Scientist: A tyrosine on one of the target's helices meets two helices of the binder at once. The target is a fibronectin type III domain-containing protein from Chitinophagaceae, and its sequence, possibly a single domain, is: MKKIKISRILFTFNYCRAGDLIKITRRIIDSMKQNANFPNPTPPLADVEKGLEEFLTALSNAGGFDRALVAIKDNKQAILKQLLTELAYYVTQTCKGDKALLLGSGFDINADSGKPQQEPPKLRVELGMPGQVTIGVKRIAKAKAYVHQYTADPLTPQSVWISETTLNPQHTFTGLTSAGRIWLRVIVIDRKGQSIFWDPVLRIVQ

The starting design is a 69-residue minibinder: GEEEEEELFERIEAEMEELVDEALETGNPIEALNALSDILQEEGPYVDEDEHNEWMNDAIDLMDEKRAQ

Colleague: That tyrosine is the target's Tyr89. Every structure and outcome here is a computed prediction, with no experimental measurement behind it. Each mutant is compared with the template, the best design so far.

Scientist: The binder's Glu2, in helix 1, grazes the target's Asn168. Should Glu2His bind worse?

Colleague: No, the prediction is about the same. His2 hydrogen-bonds to the target's Arg139 and Leu167 backbone and rests against Leu167 and Asn168, without evident benefit.

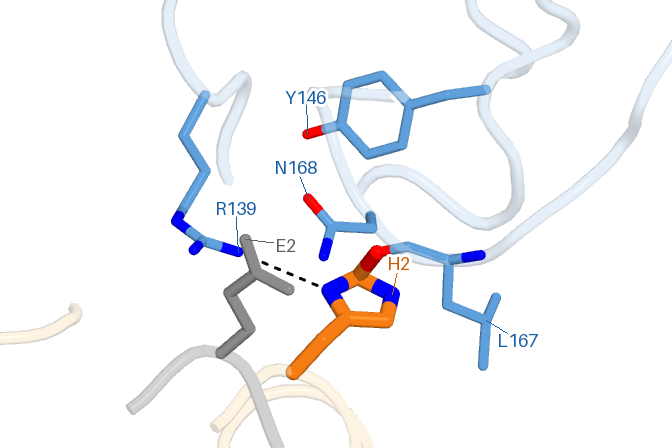
Glu2His near the target's Arg139, Leu167 and Asn168, with the old side chain gray, the new orange and target residues blue. Dashes in these pictures mark polar contacts in a single prediction; the discussion ignores those that don't recur across predictions.

Scientist: In helix 3, His52 hydrogen-bonds to the target's Asn14 and Tyr15, and Asp58 forms salt bridges with its Lys142 and Arg191. What would you anticipate from His52Tyr with Asp58Glu?

Colleague: Essentially no predicted change. Tyr52 reaches the target's Phe11 but loses the Tyr15 hydrogen bond, while Glu58 keeps only the Arg191 bridge. Gains and losses may cancel.

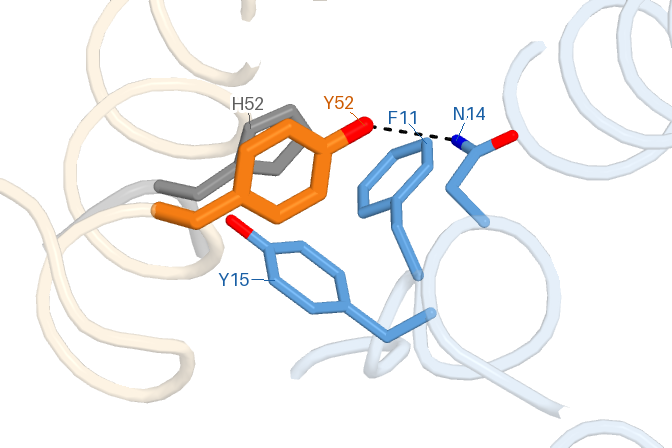
His52Tyr beside the target's Phe11, Asn14 and Tyr15.

Scientist: The binder's loop residue Asp48 brushes the target's Tyr15. Is Asp48Glu favourable or unfavourable?

Colleague: Neither; it looks neutral in the model. Glu48 stays peripheral, although the binder's Asp50 gains a salt bridge to the target's Lys138.

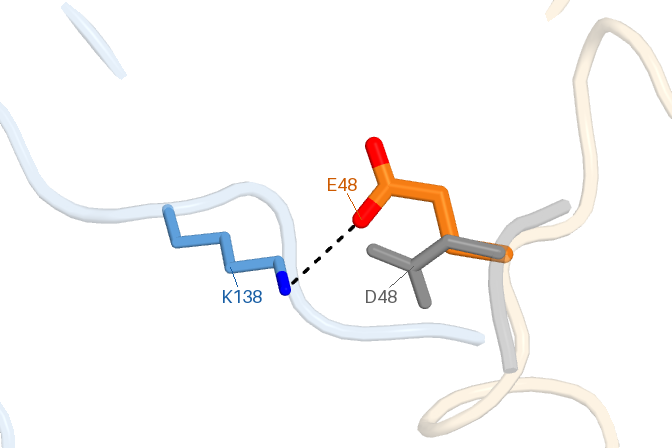
Asp48Glu near the target's Lys138.

Scientist: Would Glu2Asp, shortening the side chain that grazes Asn168, weaken binding?

Colleague: No, it should bind much like the template, by prediction. Asp2 only skims the target's Arg139 and Asn168, so little seems at stake.

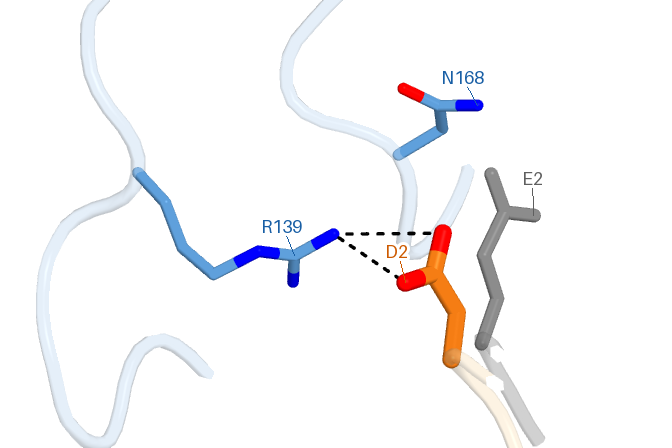
Glu2Asp near the target's Arg139 and Asn168.

Scientist: Glu6 in helix 1 touches the target's Leu167 and hydrogen-bonds to its Asn168 backbone. Trp55 in helix 3 leans on its Lys142. What about Glu6Asn with Trp55Phe?

Colleague: Virtually no change is expected. Both smaller side chains pull away from their partners, suggesting those contacts are dispensable.

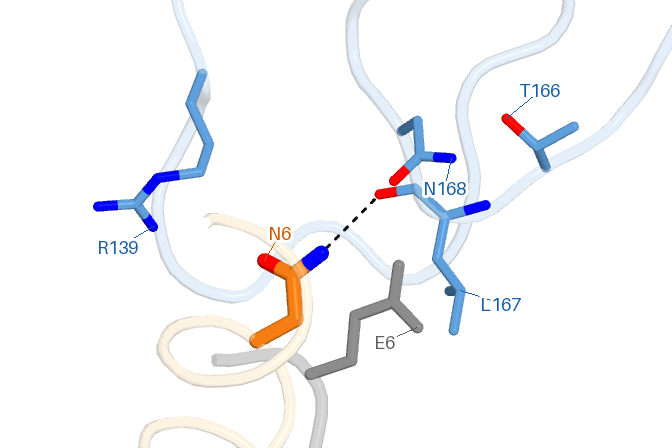
Glu6Asn near the target's Arg139, Leu167 and Asn168.

Scientist: The binder's Glu5 forms a salt bridge with the target's Arg139. Is Glu5Arg favourable?

Colleague: It is computed to be neutral. Arg5 lies against Arg139 despite their like charges, and the target's Arg191 switches its bridge from Asp58 to Glu6. That rearrangement may compensate.

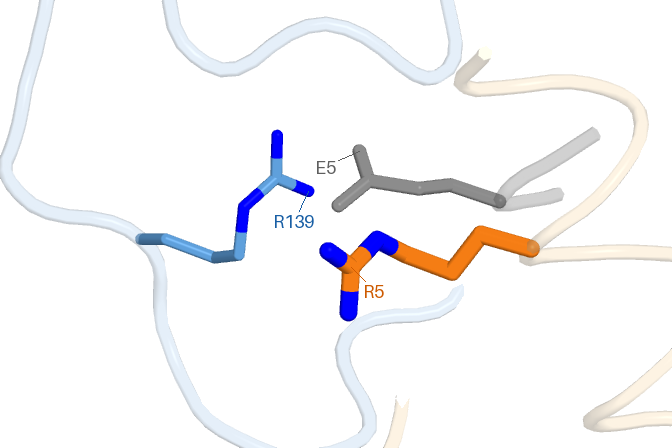
Glu5Arg beside the target's Arg139.

Scientist: Asp61 in helix 3 pairs with the target's Arg8. Should Asp61Gln bind worse?

Colleague: No, predicted binding holds steady. Gln61 hydrogen-bonds to Arg8, and the binder's Asp58 picks up the salt bridge, which probably covers for the missing charge.

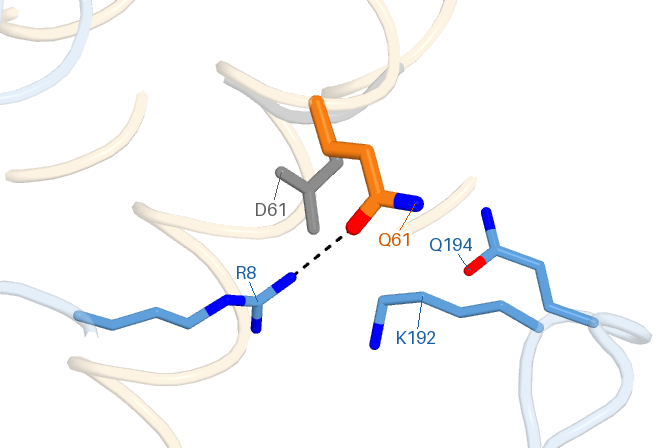
Asp61Gln with the target's Arg8, Lys192 and Gln194.

Scientist: Asn57, also in helix 3, touches the target's Arg8 and hydrogen-bonds to its Ile9 backbone. What do you anticipate from Asn57Trp?

Colleague: A predicted improvement, and this mutant becomes the template. Trp57 retains both contacts and adds packing against the target's Leu10 and Asn110. Its indole ring probably helps by covering more surface while still offering a hydrogen-bond donor.

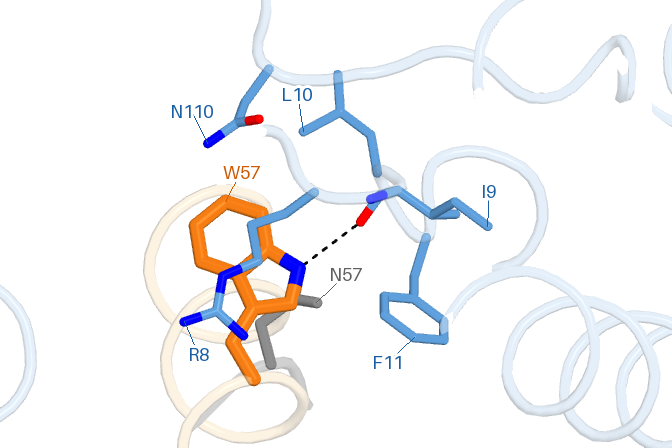
Asn57Trp among the target's Arg8, Ile9, Leu10, Phe11 and Asn110.

Scientist: Pro29 in helix 2 and Ile60 in helix 3 both rest on the target's Tyr89. Is Pro29Glu with Ile60Val favourable or unfavourable?

Colleague: Unfavourable, in the prediction. Both replacements still touch Tyr89, but the binder's Glu51 loses contact with the target's Ala141. A charged glutamate and a shorter valine may fit the aromatic ring less well, though either edit could be responsible.

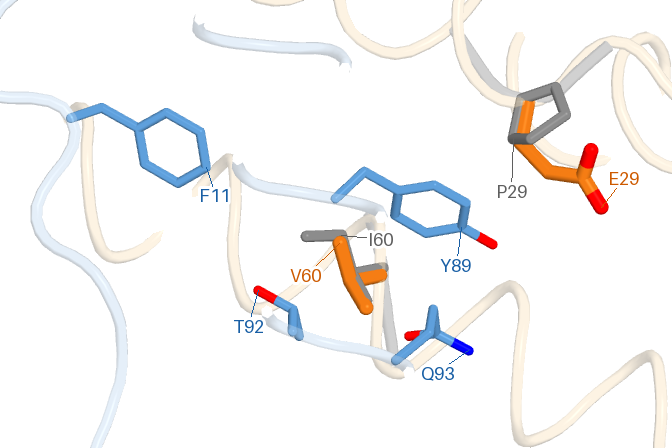
Ile60Val and Pro29Glu around the target's Tyr89, Thr92 and Gln93.

Scientist: In helix 3, Glu51 touches the target's Arg139 and Ala141, and Asp64 hydrogen-bonds to its Gln93. Should Glu51Pro with Asp64Phe bind worse?

Colleague: Yes, far worse by prediction, and no reliable bound arrangement emerges. Proline can disrupt a helix, and phenylalanine cannot make that hydrogen bond, but their effects cannot be separated.

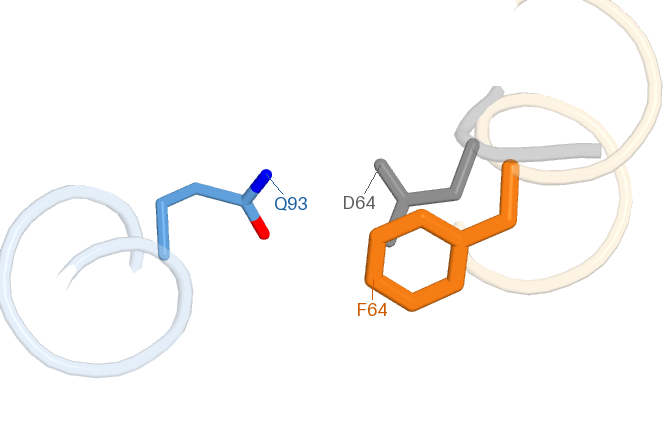
Asp64Phe near the target's Gln93, with the mutant overlaid on the template's pose.

Scientist: In this template, Glu2 hydrogen-bonds to the target's Asn168 and Glu6 touches its Leu167. What would Glu2Trp with Glu6Arg do?

Colleague: Essentially nothing to modelled binding. Trp2 finds no lasting partner, and Arg6 only brushes the target's Arg139 and Asn168. This end of helix 1 appears tolerant.

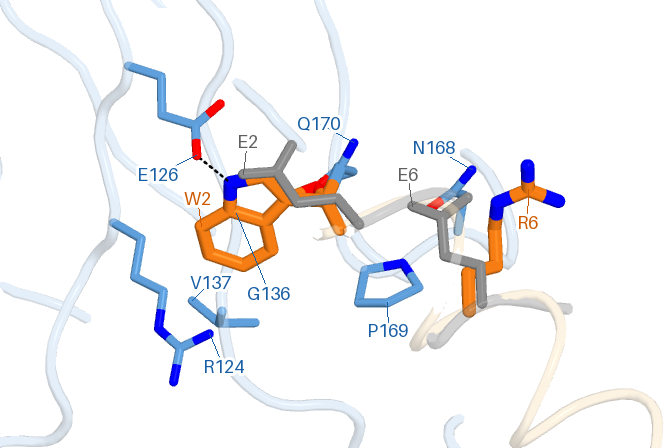
Glu2Trp and Glu6Arg near the target's Asn168, Pro169 and Gln170, with the old binder overlaid on the new pose.

Scientist: Glu6 touches Leu167, while Trp57 lies against the target's Arg8, Leu10 and Asn110 and bonds to its Ile9 backbone. How do you rate Glu6Leu with Trp57Glu?

Colleague: Strongly unfavourable in the model, with no dependable placement on the target. Position 6 tolerates other replacements, so I suspect Trp57Glu, which removes both ring and donor. The pair leaves that unproven.

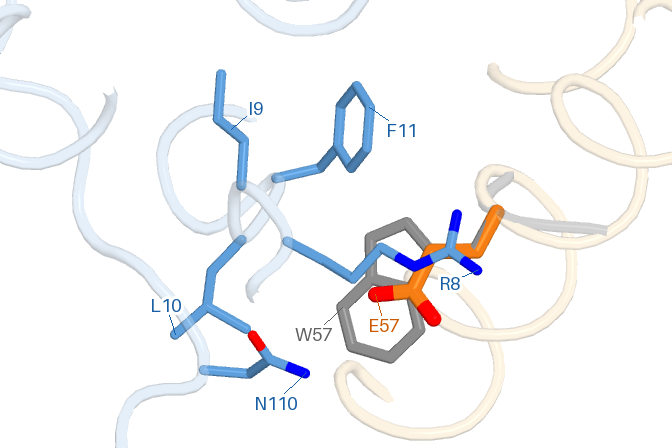
Trp57Glu near the target's Arg8, Ile9, Leu10 and Asn110, with the mutant overlaid on the template's pose.

Scientist: Glu49 in helix 3 contacts the target's Thr12 and Tyr15, and Asp61 bridges to its Arg8. Would Glu49Lys with Asp61Gly weaken binding?

Colleague: Yes, the predicted loss is large. Lys49 keeps only Tyr15, Gly61 has no stable contact, and Asp64 loses its bond to the target's Gln93. Unlike glutamine, glycine has no side chain to offer Arg8 and may loosen the helix. The charge reversal could also contribute.

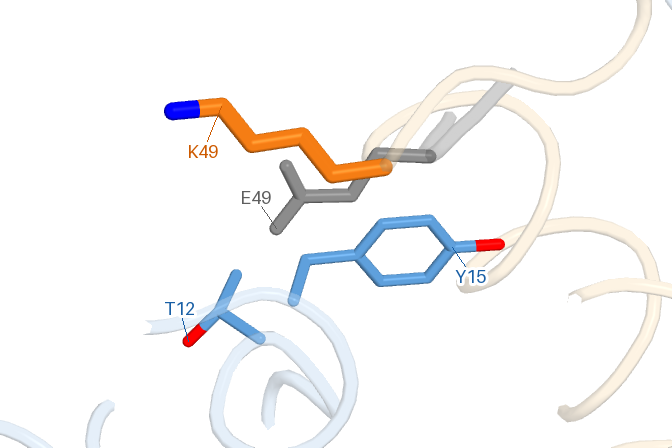
Glu49Lys beside the target's Thr12 and Tyr15.

Scientist: Ser37 in helix 2 hydrogen-bonds to the target's Asn14, and His52 bonds to both Asn14 and Tyr15. What do you expect from Ser37Asn with His52Tyr?

Colleague: Better predicted binding, so both edits enter the template. Asn37 and Tyr52 each bond to and press against Asn14, and Tyr52 also touches the target's Phe11 and Tyr15. The binder's Gln41 and Asn53 add hydrogen bonds nearby. The larger side chains may fill this patch better. His52Tyr is neutral alongside Asp58Glu, so neither edit can take sole credit.

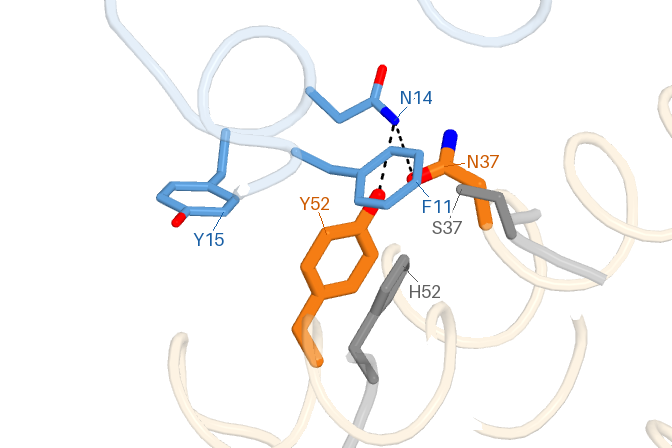
His52Tyr and Ser37Asn around the target's Phe11, Asn14 and Tyr15.

Scientist: Glu6 now bridges to the target's Arg139, and Asn34 in helix 2 touches its Gln82. Is Glu6Asn with Asn34Phe favourable?

Colleague: It comes out neutral in the prediction. Asn6 gives up the bridge, while Phe34 contacts Gln82 and the target's Thr85. Gains and losses elsewhere may balance.

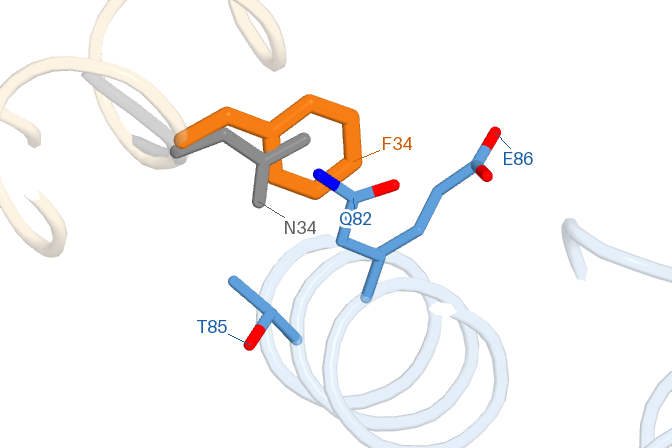
Asn34Phe beside the target's Gln82, Thr85 and Glu86.

Scientist: Glu2 skims the target's Arg139, Asn168 and Pro169, and Asp61 still pairs with its Arg8. Should Glu2Ala with Asp61Thr bind worse?

Colleague: Yes, it is predicted to fall below the template. Ala2 remains marginal, Thr61 hardly reaches Arg8, and Asn53 loses its bond to the target's Tyr15. Given the tolerance at position 2, losing the Arg8 interaction is the likelier cause.

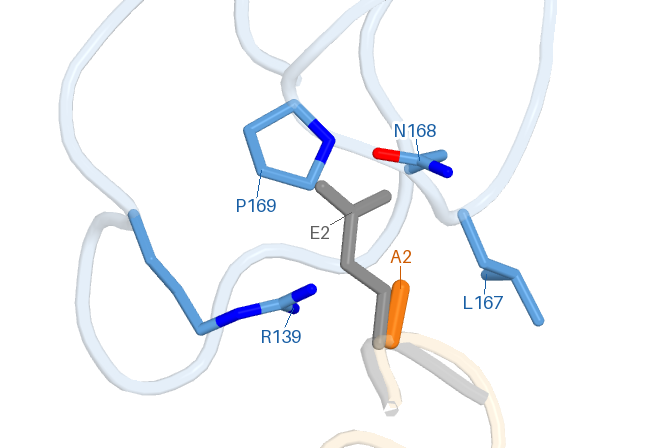
Glu2Ala near the target's Arg139, Leu167, Asn168 and Pro169, with the old binder overlaid on the new pose.

Scientist: Which design is best overall?

Colleague: The one carrying Asn57Trp, Ser37Asn and His52Tyr. It is predicted to bind far better than the start, with a confidently modelled interface: GEEEEEELFERIEAEMEELVDEALETGNPIEALNALNDILQEEGPYVDEDEYNEWMWDAIDLMDEKRAQ

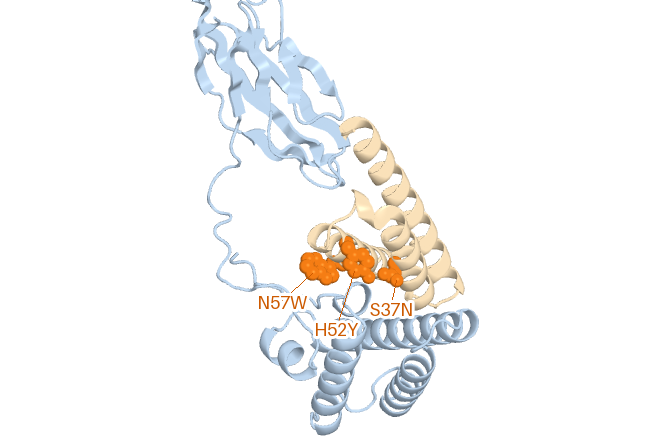
The final complex, with the target pale blue, the binder pale orange and the changed side chains as orange spheres.

Scientist: What does this target want from a binder?

Colleague: The predictions favour binder helices 2 and 3 carrying the interface. The clearest preference is tryptophan at 57, covering the target's Arg8, Leu10 and Asn110 while bonding to its Ile9 backbone. Asn37 and Tyr52 together suit the target's Phe11, Asn14 and Tyr15, combining packing with hydrogen bonds. Position 61 seems to need a polar side chain that engages Arg8, such as aspartate or glutamine. The nonpolar Pro29, Ile30, Leu33 and Ile60 surround the target's Tyr89 and look worth keeping, whereas positions 2, 5 and 6 offer little gain.

The predictions argue against charge or shorter side chains around Tyr89, proline or glycine in helix 3, Glu57, Lys49, Thr61 and Phe64. Each of those warnings rests on paired edits, so the individual blame is uncertain.